Client: The chemical problem here is a surface crowded with tryptophan, phenylalanine and histidine, yet dotted with lysine, arginine and glutamate. A binder must cover the greasy rings without leaving the charges unanswered. The target is a DUF6294 domain-containing protein from Pseudonocardiaceae, and the starting binder is a nanobody.

Target sequence: MQVSATAQAVCSGAGSCWFTWGRIKAGDCTMDHAKWTLNRDGSASFEAVITSSDSNDAWLMWVDALDSSRFVLGAIHHNGDPKFVKGTVKNQWHWWFARGSFNADFFDRIDSMRLKSHC

Starting binder sequence: QVQLVESGGGLVQAGGSLRLSCAASGRTSSIELTGWFRQAPGKEREIVGAISIPSGSAYYADSVRGRVTISRDYAQNTVYLQMNSLKPEDTAVYYCAAVEFRETVIISNPDDYKYWGQGTQVTVSS

Predicted starting complex, target first:
Amino acid sequence: MQVSATAQAVCSGAGSCWFTWGRIKAGDCTMDHAKWTLNRDGSASFEAVITSSDSNDAWLMWVDALDSSRFVLGAIHHNGDPKFVKGTVKNQWHWWFARGSFNADFFDRIDSMRLKSHC
Amino acid sequence: QVQLVESGGGLVQAGGSLRLSCAASGRTSSIELTGWFRQAPGKEREIVGAISIPSGSAYYADSVRGRVTISRDYAQNTVYLQMNSLKPEDTAVYYCAAVEFRETVIISNPDDYKYWGQGTQVTVSS
């Protein structure tokens, strides 16, 4: 099951913007406290608390930075791969931490971030 | 290298409150998650809750939800456990534990935490 949700940027004057989502459910999987942080230098970090009621599930996630007109500026990726994957542990909560990167040239145009996920 | 030191334990009456501190020193910039565990006599070490150092988001075990709050002072490298409405069942040695960056931490699993404090005793009298 695929879910898509957009979060508005909250930015500091020190060159970072962060994006948060409420609880996300897809199939048997739950993701909570999802947060992306994007830095002016093009580095990105993610965290969420995840679980599933099924031992064979994995979260798949894609994230795009959007400008104020909702056009895609670019994807967040790791090692050139825009797909973030994390297997779940049945009936146990665990923190998922990930790092990524994006084209720093568009940092000052970022208005929102779209998170697409499926499990 | 990270060293963790708990403080603030002691004797308190049932219904009372206590705040524990976990002060981190050494290479603290590598810490992503700090957890509070407790161990009562004859029992296994159990999770109380954990906090993400970058975000301040916290997870709480069901047995203490609503009675505890975990917070951090990022500038002082300290994590706090505020416990309210204490019960004799909360009597235990309380430990803080920390994890450097890794992609996944099973929150309740002590084996996922690399650094541990020495513990501080909390005793709740009836």

Consultant: Numbering runs sequentially along each chain, not by an antibody scheme. Everything discussed here, structures and outcomes alike, comes from computer models, and no experiment has checked any of it. In the starting model, the third binding loop (CDR3) lies along a target strand, with backbone hydrogen bonds from Glu103, Val105 and Ile107 to the target's Phe97, Trp95 and Trp93. The first two loops, CDR1 and CDR2, cover neighboring ground.

Client: Take tyrosine in place of Ile106, in CDR3. The isoleucine rests against the target's His94. Does this variant become less sticky toward the target?

Consultant: Yes, much less sticky, by prediction, so Ile106 stays. The model offers no trustworthy placement for the tyrosine, so there are no new contacts to read. Its larger, more polar side chain may simply not suit the space isoleucine fills.

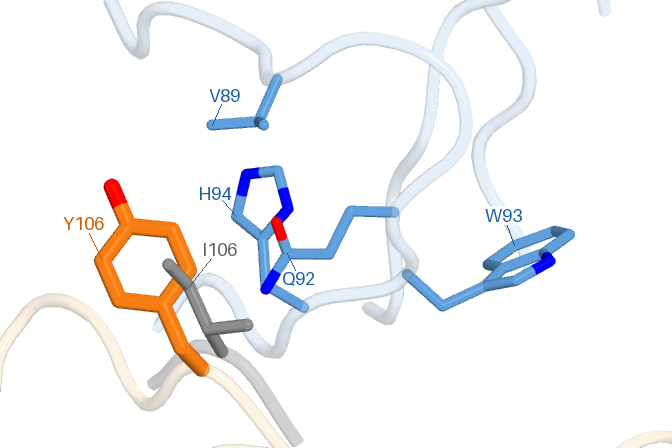
Tyrosine (orange) in place of Ile106 (gray), with the target's Val89, Gln92, Trp93 and His94 in blue. The close-ups each come from a single predicted structure, whose polar contacts are dashed; the text follows the consensus of the predictions, so the two can differ.

Client: Next, methionine in place of Arg102. The arginine, also in CDR3, only grazes the target's Phe97. Is this variant a tighter or a looser binder than the best design so far?

Consultant: Looser, according to the model, and Arg102 is kept. Methionine grazes Phe97 just as lightly. Elsewhere, Ser57 loses its packing on the target's His33, and Phe101 its packing on Phe97. Why a change at 102 would disturb those is not clear from the contacts.

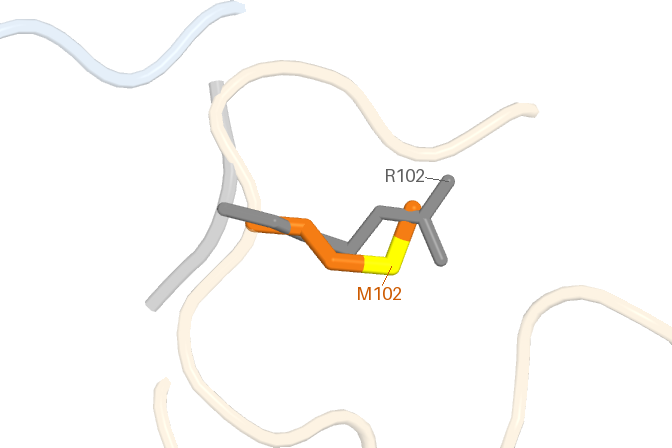
Methionine in place of Arg102, with no target residue close enough to be drawn.

Client: What about tyrosine in place of Val105? The valine's backbone hydrogen-bonds with the backbone of the target's Trp95. Does the mutation compromise binding?

Consultant: Yes, severely, in the predictions; valine remains. The backbone bond survives, the tyrosine packs against Trp95 and Phe97, and Thr104 gains a hydrogen bond to Trp95's backbone. But Phe101 loses its packing on Phe97. Perhaps the bulky ring crowds out its neighbor, though that alone may not account for so large a drop.

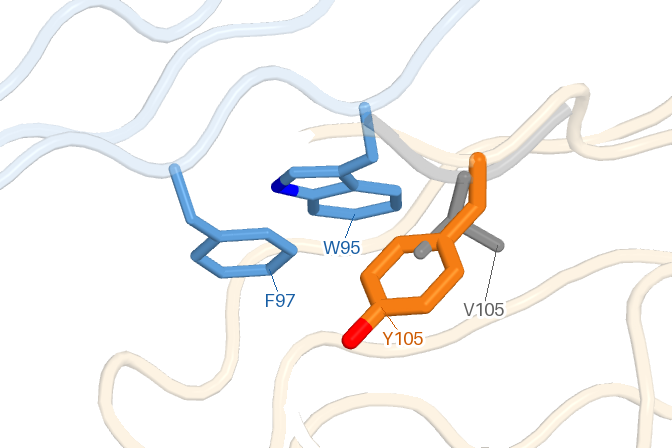
Tyrosine in place of Val105, beside the target's Trp95 and Phe97.

Client: Then tyrosine in place of Phe101. The phenylalanine packs on the target's Phe97 and Arg99. Is this a neutral change as far as binding goes?

Consultant: No, it is predicted to be beneficial, and Tyr101 joins the best design so far. The ring keeps both packing partners, and its side chain adds a hydrogen bond to Phe97's backbone. The likely reason is that tyrosine's hydroxyl adds a polar contact without giving up the aromatic one.

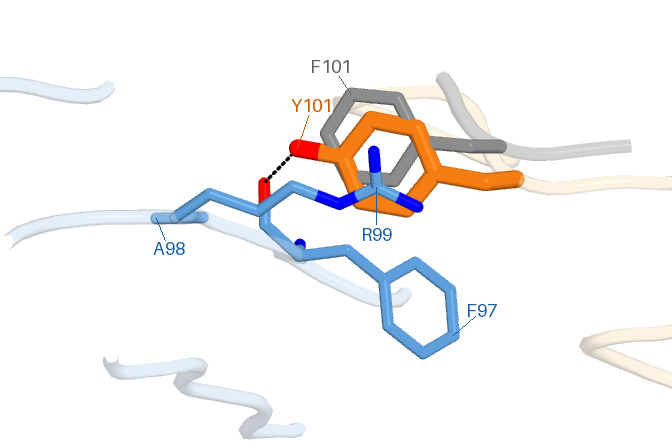
Tyrosine in place of Phe101, with the target's Phe97, Ala98 and Arg99.

Client: With Tyr101 in place, consider glycine instead of Glu103. That glutamate forms a salt bridge with the target's Lys86, and its backbone bonds with that of Phe97. A gain or a loss for binding?

Consultant: Seemingly a heavy loss, on the computed ranking, so Glu103 stays. Glycine retains the backbone bond but has no side chain to answer Lys86, and Thr104 stops packing on His94. Losing the charge pair is the plainest explanation.

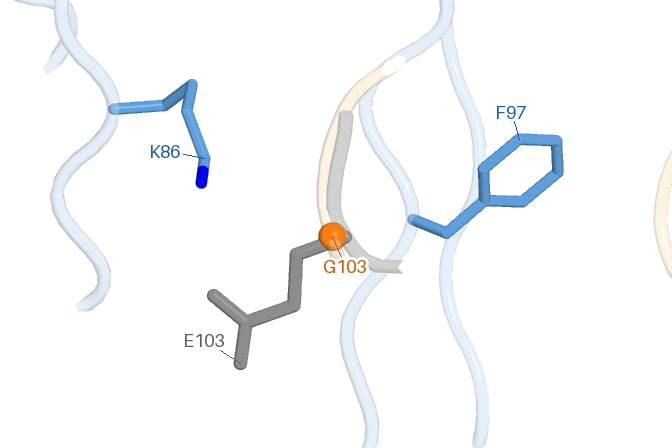
Glycine in place of Glu103, near the target's Lys86 and Phe97.

Client: Moving to CDR2, try glutamate in place of Ser57, which packs on the target's His33. Is the variant less sticky?

Consultant: Yes, it is modelled as less sticky, and serine is retained. The glutamate makes only slight contact with His33 and Trp95, although Ile106 now packs on His94. A longer, charged side chain probably gains little beside these rings when no clear charge partner appears.

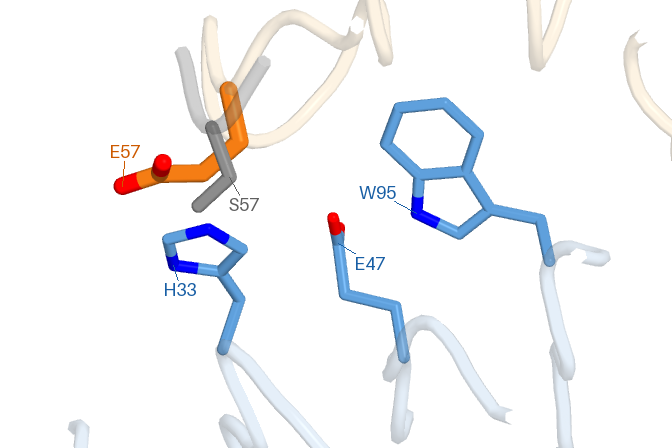
Glutamate in place of Ser57, with the target's His33, Glu47 and Trp95.

Client: Now a double variant: glutamate in place of Tyr101 and leucine in place of Arg102. Tyr101 packs on the target's Phe97 and Arg99 and hydrogen-bonds to Phe97's backbone; Arg102 only brushes Phe97. Tighter or looser than the best design so far?

Consultant: Far looser, the predictions say, and neither mutation is adopted. No reliable interface emerges, so new contacts can't be described. Losing the aromatic ring at 101 may well matter, but the pair was not separated, so the blame can't be assigned.

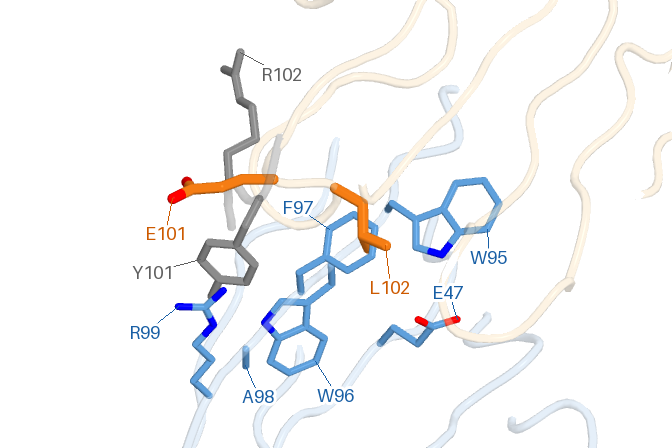
Glutamate in place of Tyr101 and leucine in place of Arg102, laid onto the earlier design's pose, with the target's Glu47, Trp95, Trp96, Phe97, Ala98 and Arg99.

Client: In CDR1, suppose threonine replaces Glu32, which packs on the target's Phe97. Does that compromise binding?

Consultant: No, it's a predicted improvement, and Thr32 is carried forward alongside Tyr101. Threonine still packs on Phe97, and Ser108 gains a hydrogen bond to the target's Gln92. One plausible reason is that the glutamate placed a charge against a greasy ring with no partner for it, while threonine is smaller and uncharged.

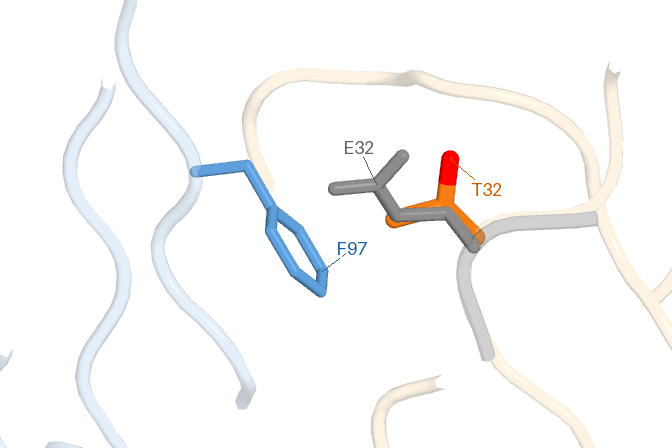
Threonine in place of Glu32, against the target's Phe97.

Client: Arginine in place of Ala50, then. This CDR2 alanine makes only marginal contact with the target's Trp95. Is the change neutral?

Consultant: No, it's strongly detrimental in the model, and Ala50 stays. The arginine has no dependable placement. A long, charged side chain probably doesn't fit where a tiny one sat near the interface.

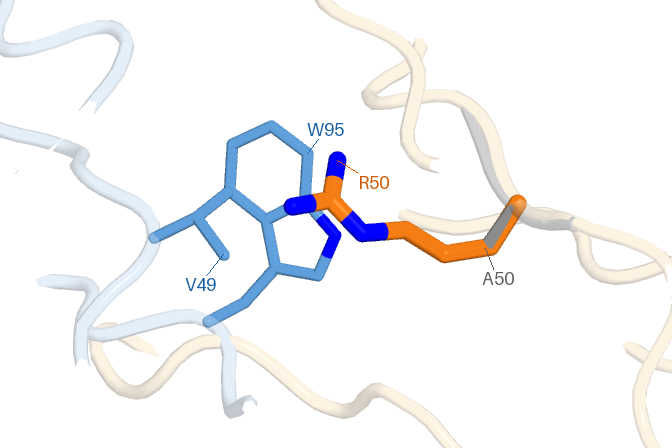
Arginine in place of Ala50, laid onto the earlier design's pose, with the target's Val49 and Trp95.

Client: Back to Glu103, with its salt bridge to the target's Lys86 and backbone bond with Phe97. Would tyrosine there be a gain or a loss?

Consultant: Seemingly a loss, as computed, so glutamate keeps its place. Yet the contact list grows. Tyrosine packs on the target's Val85, Lys86, Trp96 and Ala98, and hydrogen-bonds to Trp96 and to Val85's backbone. The Phe97 backbone bond persists, and Thr104 gains a bond to Trp95's backbone. What disappears is the salt bridge, which these extra contacts apparently don't repay.

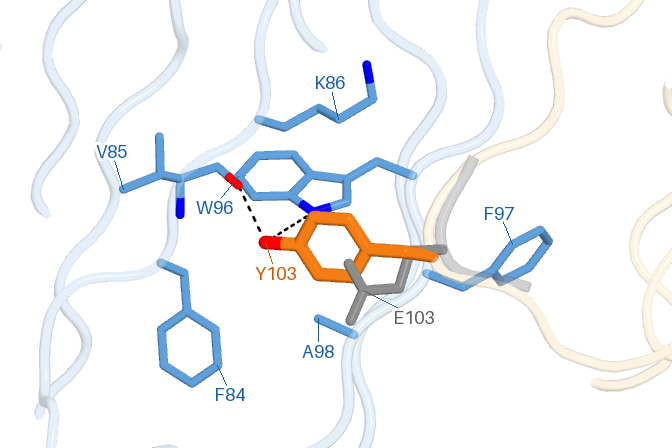
Tyrosine in place of Glu103, among the target's Phe84, Val85, Lys86, Trp96, Phe97 and Ala98.

Client: Leucine in place of Tyr59, in CDR2, is another option. The tyrosine packs on the target's Trp93. Does the binder become less sticky?

Consultant: Yes, less sticky, if the model is right, and Tyr59 remains. Leucine shifts to the target's Val49 and Trp95, and Val105 picks up packing on Phe97. But Ile107 loses its backbone bond with Trp93 and its packing on Trp93 and His94. Leucine is greasy but not aromatic, which may make it a poorer cover for Trp93.

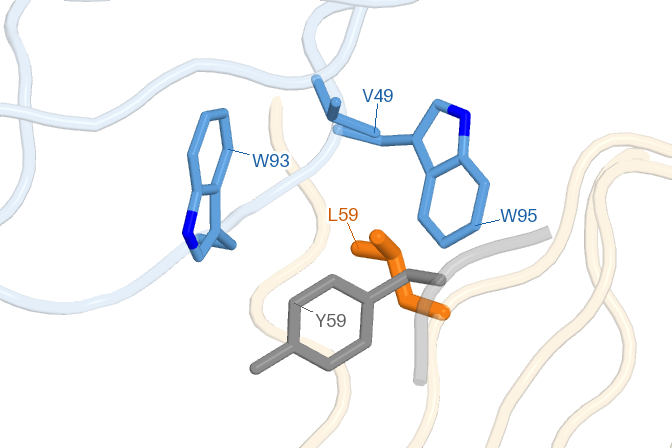
Leucine in place of Tyr59, with the target's Val49, Trp93 and Trp95.

Client: How about glycine in place of Ser57? In the best design so far, the serine packs on the target's His33 and Trp95. Tighter or looser?

Consultant: Looser, by the model's estimate; serine stays. Only a faint contact with Trp95 is left. Glycine has no side chain to pack with, which probably explains the drop.

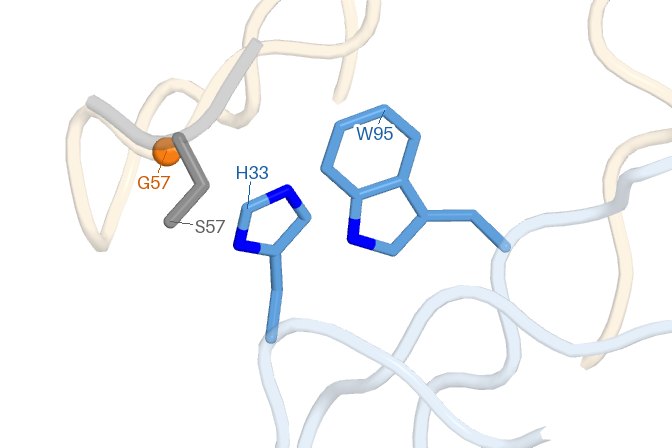
Glycine in place of Ser57, near the target's His33 and Trp95.

Client: Another pair: tyrosine in place of Ala58 and aspartate in place of Tyr59. Ala58 lightly touches the target's His33, and Tyr59 packs on Trp93. Is binding compromised?

Consultant: Yes, badly, in the predictions, and both original residues are kept. The model settles on no credible interface. Aspartate removes an aromatic ring and adds a charge facing a tryptophan, a likely handicap, but the bulk added at 58 could be equally to blame.

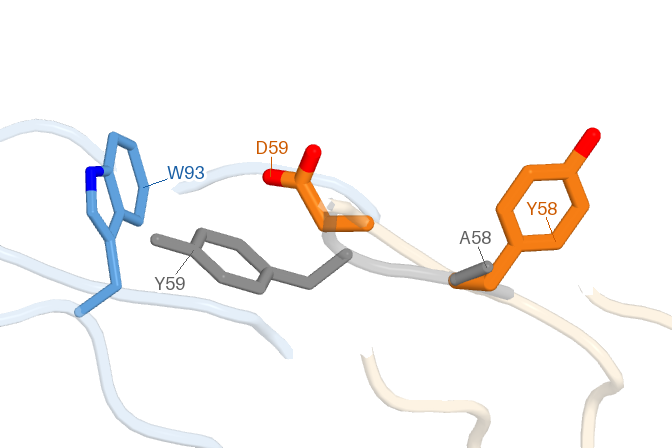
Aspartate in place of Tyr59 and tyrosine in place of Ala58, laid onto the earlier design's pose, with the target's Trp93.

Client: And serine in place of Tyr59 together with threonine in place of Tyr101? The first tyrosine packs on the target's Trp93; the second packs on Phe97 and Arg99 and bonds to Phe97's backbone. Is that neutral?

Consultant: No, it's expected to be very detrimental, so both tyrosines stay. Again there is no placement to trust. Two aromatic rings go at once, which plausibly strips cover from the target's own rings, though the share owed to each is unknown.

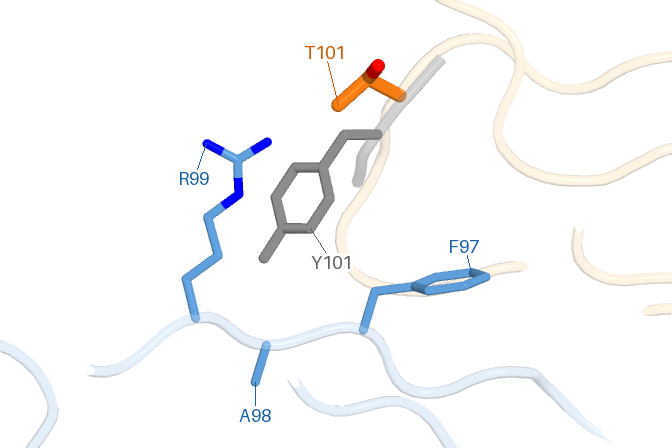
Threonine in place of Tyr101, from the double variant, with the target's Phe97, Ala98 and Arg99.

Client: Consider tyrosine in place of Ser55, the CDR2 serine that hydrogen-bonds to the target's Glu47. A gain or a loss?

Consultant: Seemingly a large loss, on prediction, and Ser55 is retained. Tyrosine packs on the target's Lys35 and Glu47 and hydrogen-bonds to Ser45, but the bond to Glu47 is gone. Thr32 also loses its packing on Phe97, and Ser108 its bond to Gln92. The larger side chain may push the binder out of its preferred seat.

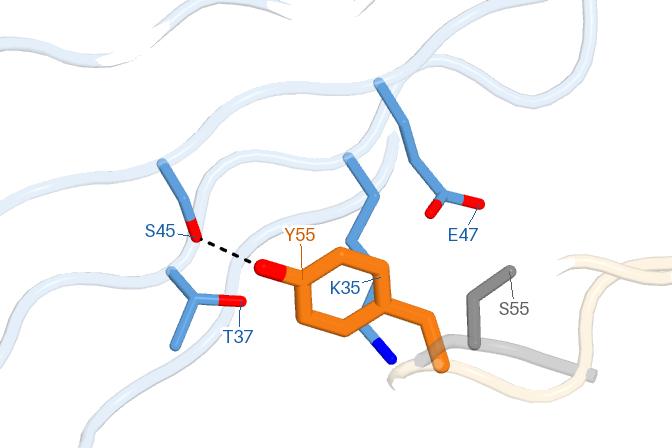
Tyrosine in place of Ser55, with the target's Lys35, Thr37, Ser45 and Glu47.

Client: Now valine in place of Ile106 with leucine in place of Ile107. Ile106 packs on the target's Val89, Gln92 and His94; Ile107 packs on Trp93, His94 and Trp95 and shares a backbone bond with Trp93. Less sticky?

Consultant: Yes, far less sticky, as modelled, and both isoleucines stay. Val106 loses Val89, and Leu107 loses His94 but keeps the backbone bond. Thr32 also lets go of Phe97. These are modest changes in greasy side chains, and the lost contacts hardly explain so steep a fall.

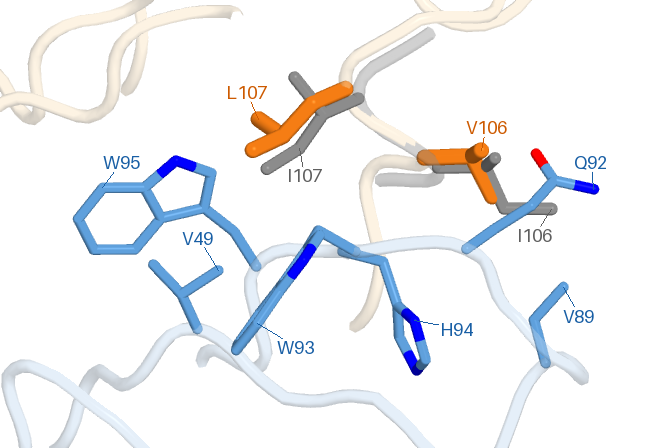
Leucine in place of Ile107 and valine in place of Ile106, with the target's Val49, Val89, Gln92, Trp93, His94 and Trp95.

Client: Finally for this loop, isoleucine in place of Thr104 and asparagine in place of Ile106. Thr104 hydrogen-bonds to the target's Lys86 and packs on His94; Ile106 packs on Val89, Gln92 and His94. Tighter or looser?

Consultant: Tighter, the model predicts, and both mutations enter the best design so far. Ile104 packs on Lys86, His94 and Trp96, while Asn106 hydrogen-bonds to Gln92 and still packs on His94. Ser108's bond to Gln92 is lost. Greasy contact at 104 and a polar partner for Gln92 at 106 both look sensible, but only the pair was assessed.

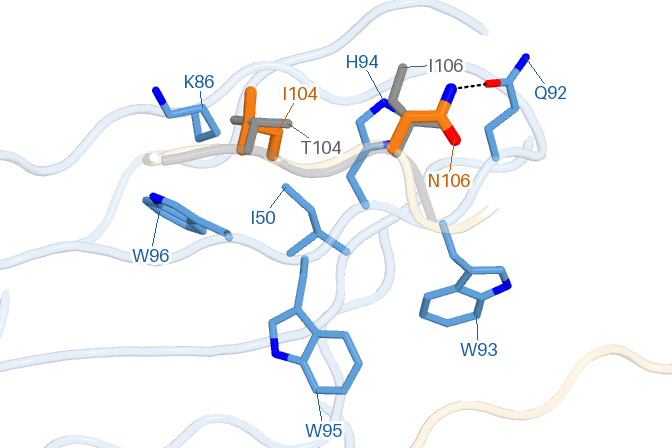
Isoleucine in place of Thr104 and asparagine in place of Ile106, with the target's Ile50, Lys86, Gln92, Trp93, His94, Trp95 and Trp96.

Client: Where does that leave the overall best?

Consultant: It is the design carrying Thr32, Tyr101, Ile104 and Asn106, predicted to be far better than the start.

Final binder sequence: QVQLVESGGGLVQAGGSLRLSCAASGRTSSITLTGWFRQAPGKEREIVGAISIPSGSAYYADSVRGRVTISRDYAQNTVYLQMNSLKPEDTAVYYCAAVEYREIVNISNPDDYKYWGQGTQVTVSS

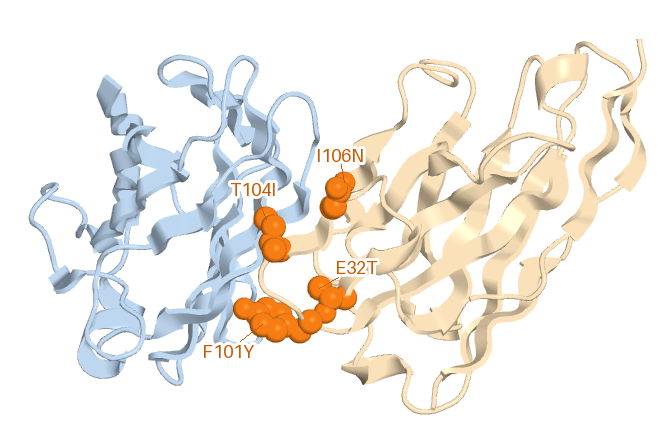
The whole final complex, target pale blue and binder pale orange, with the side chains that differ from the start as orange spheres.

Client: So what does this target want from a binder?

Consultant: The predictions favor a CDR3 backbone paired with the target's Trp93, Trp95 and Phe97, through binder positions 107, 105 and 103. Keep glutamate at 103 to answer Lys86; neither glycine nor tyrosine makes up for it. Keep valine at 105, where tyrosine fares badly. At 101, favor tyrosine, which covers Phe97 and Arg99 and reaches Phe97's backbone. At 104 and 106, isoleucine with asparagine works as a pair, with the credit undivided; tyrosine at 106 does not.

In CDR2, Tyr59 suits Trp93, and leucine there is weaker. Small serines fit at 55, bonding to Glu47, and at 57, packing near His33. At 32 in CDR1, a small uncharged threonine beats glutamate. Leu33 and Ser52 also touch the target, but no change there was tried.

Avoid arginine at 50, and be wary of replacing Arg102, even though its contacts don't show why it matters. Above all, don't simply count contacts: several variants gain some and are still predicted to bind less well.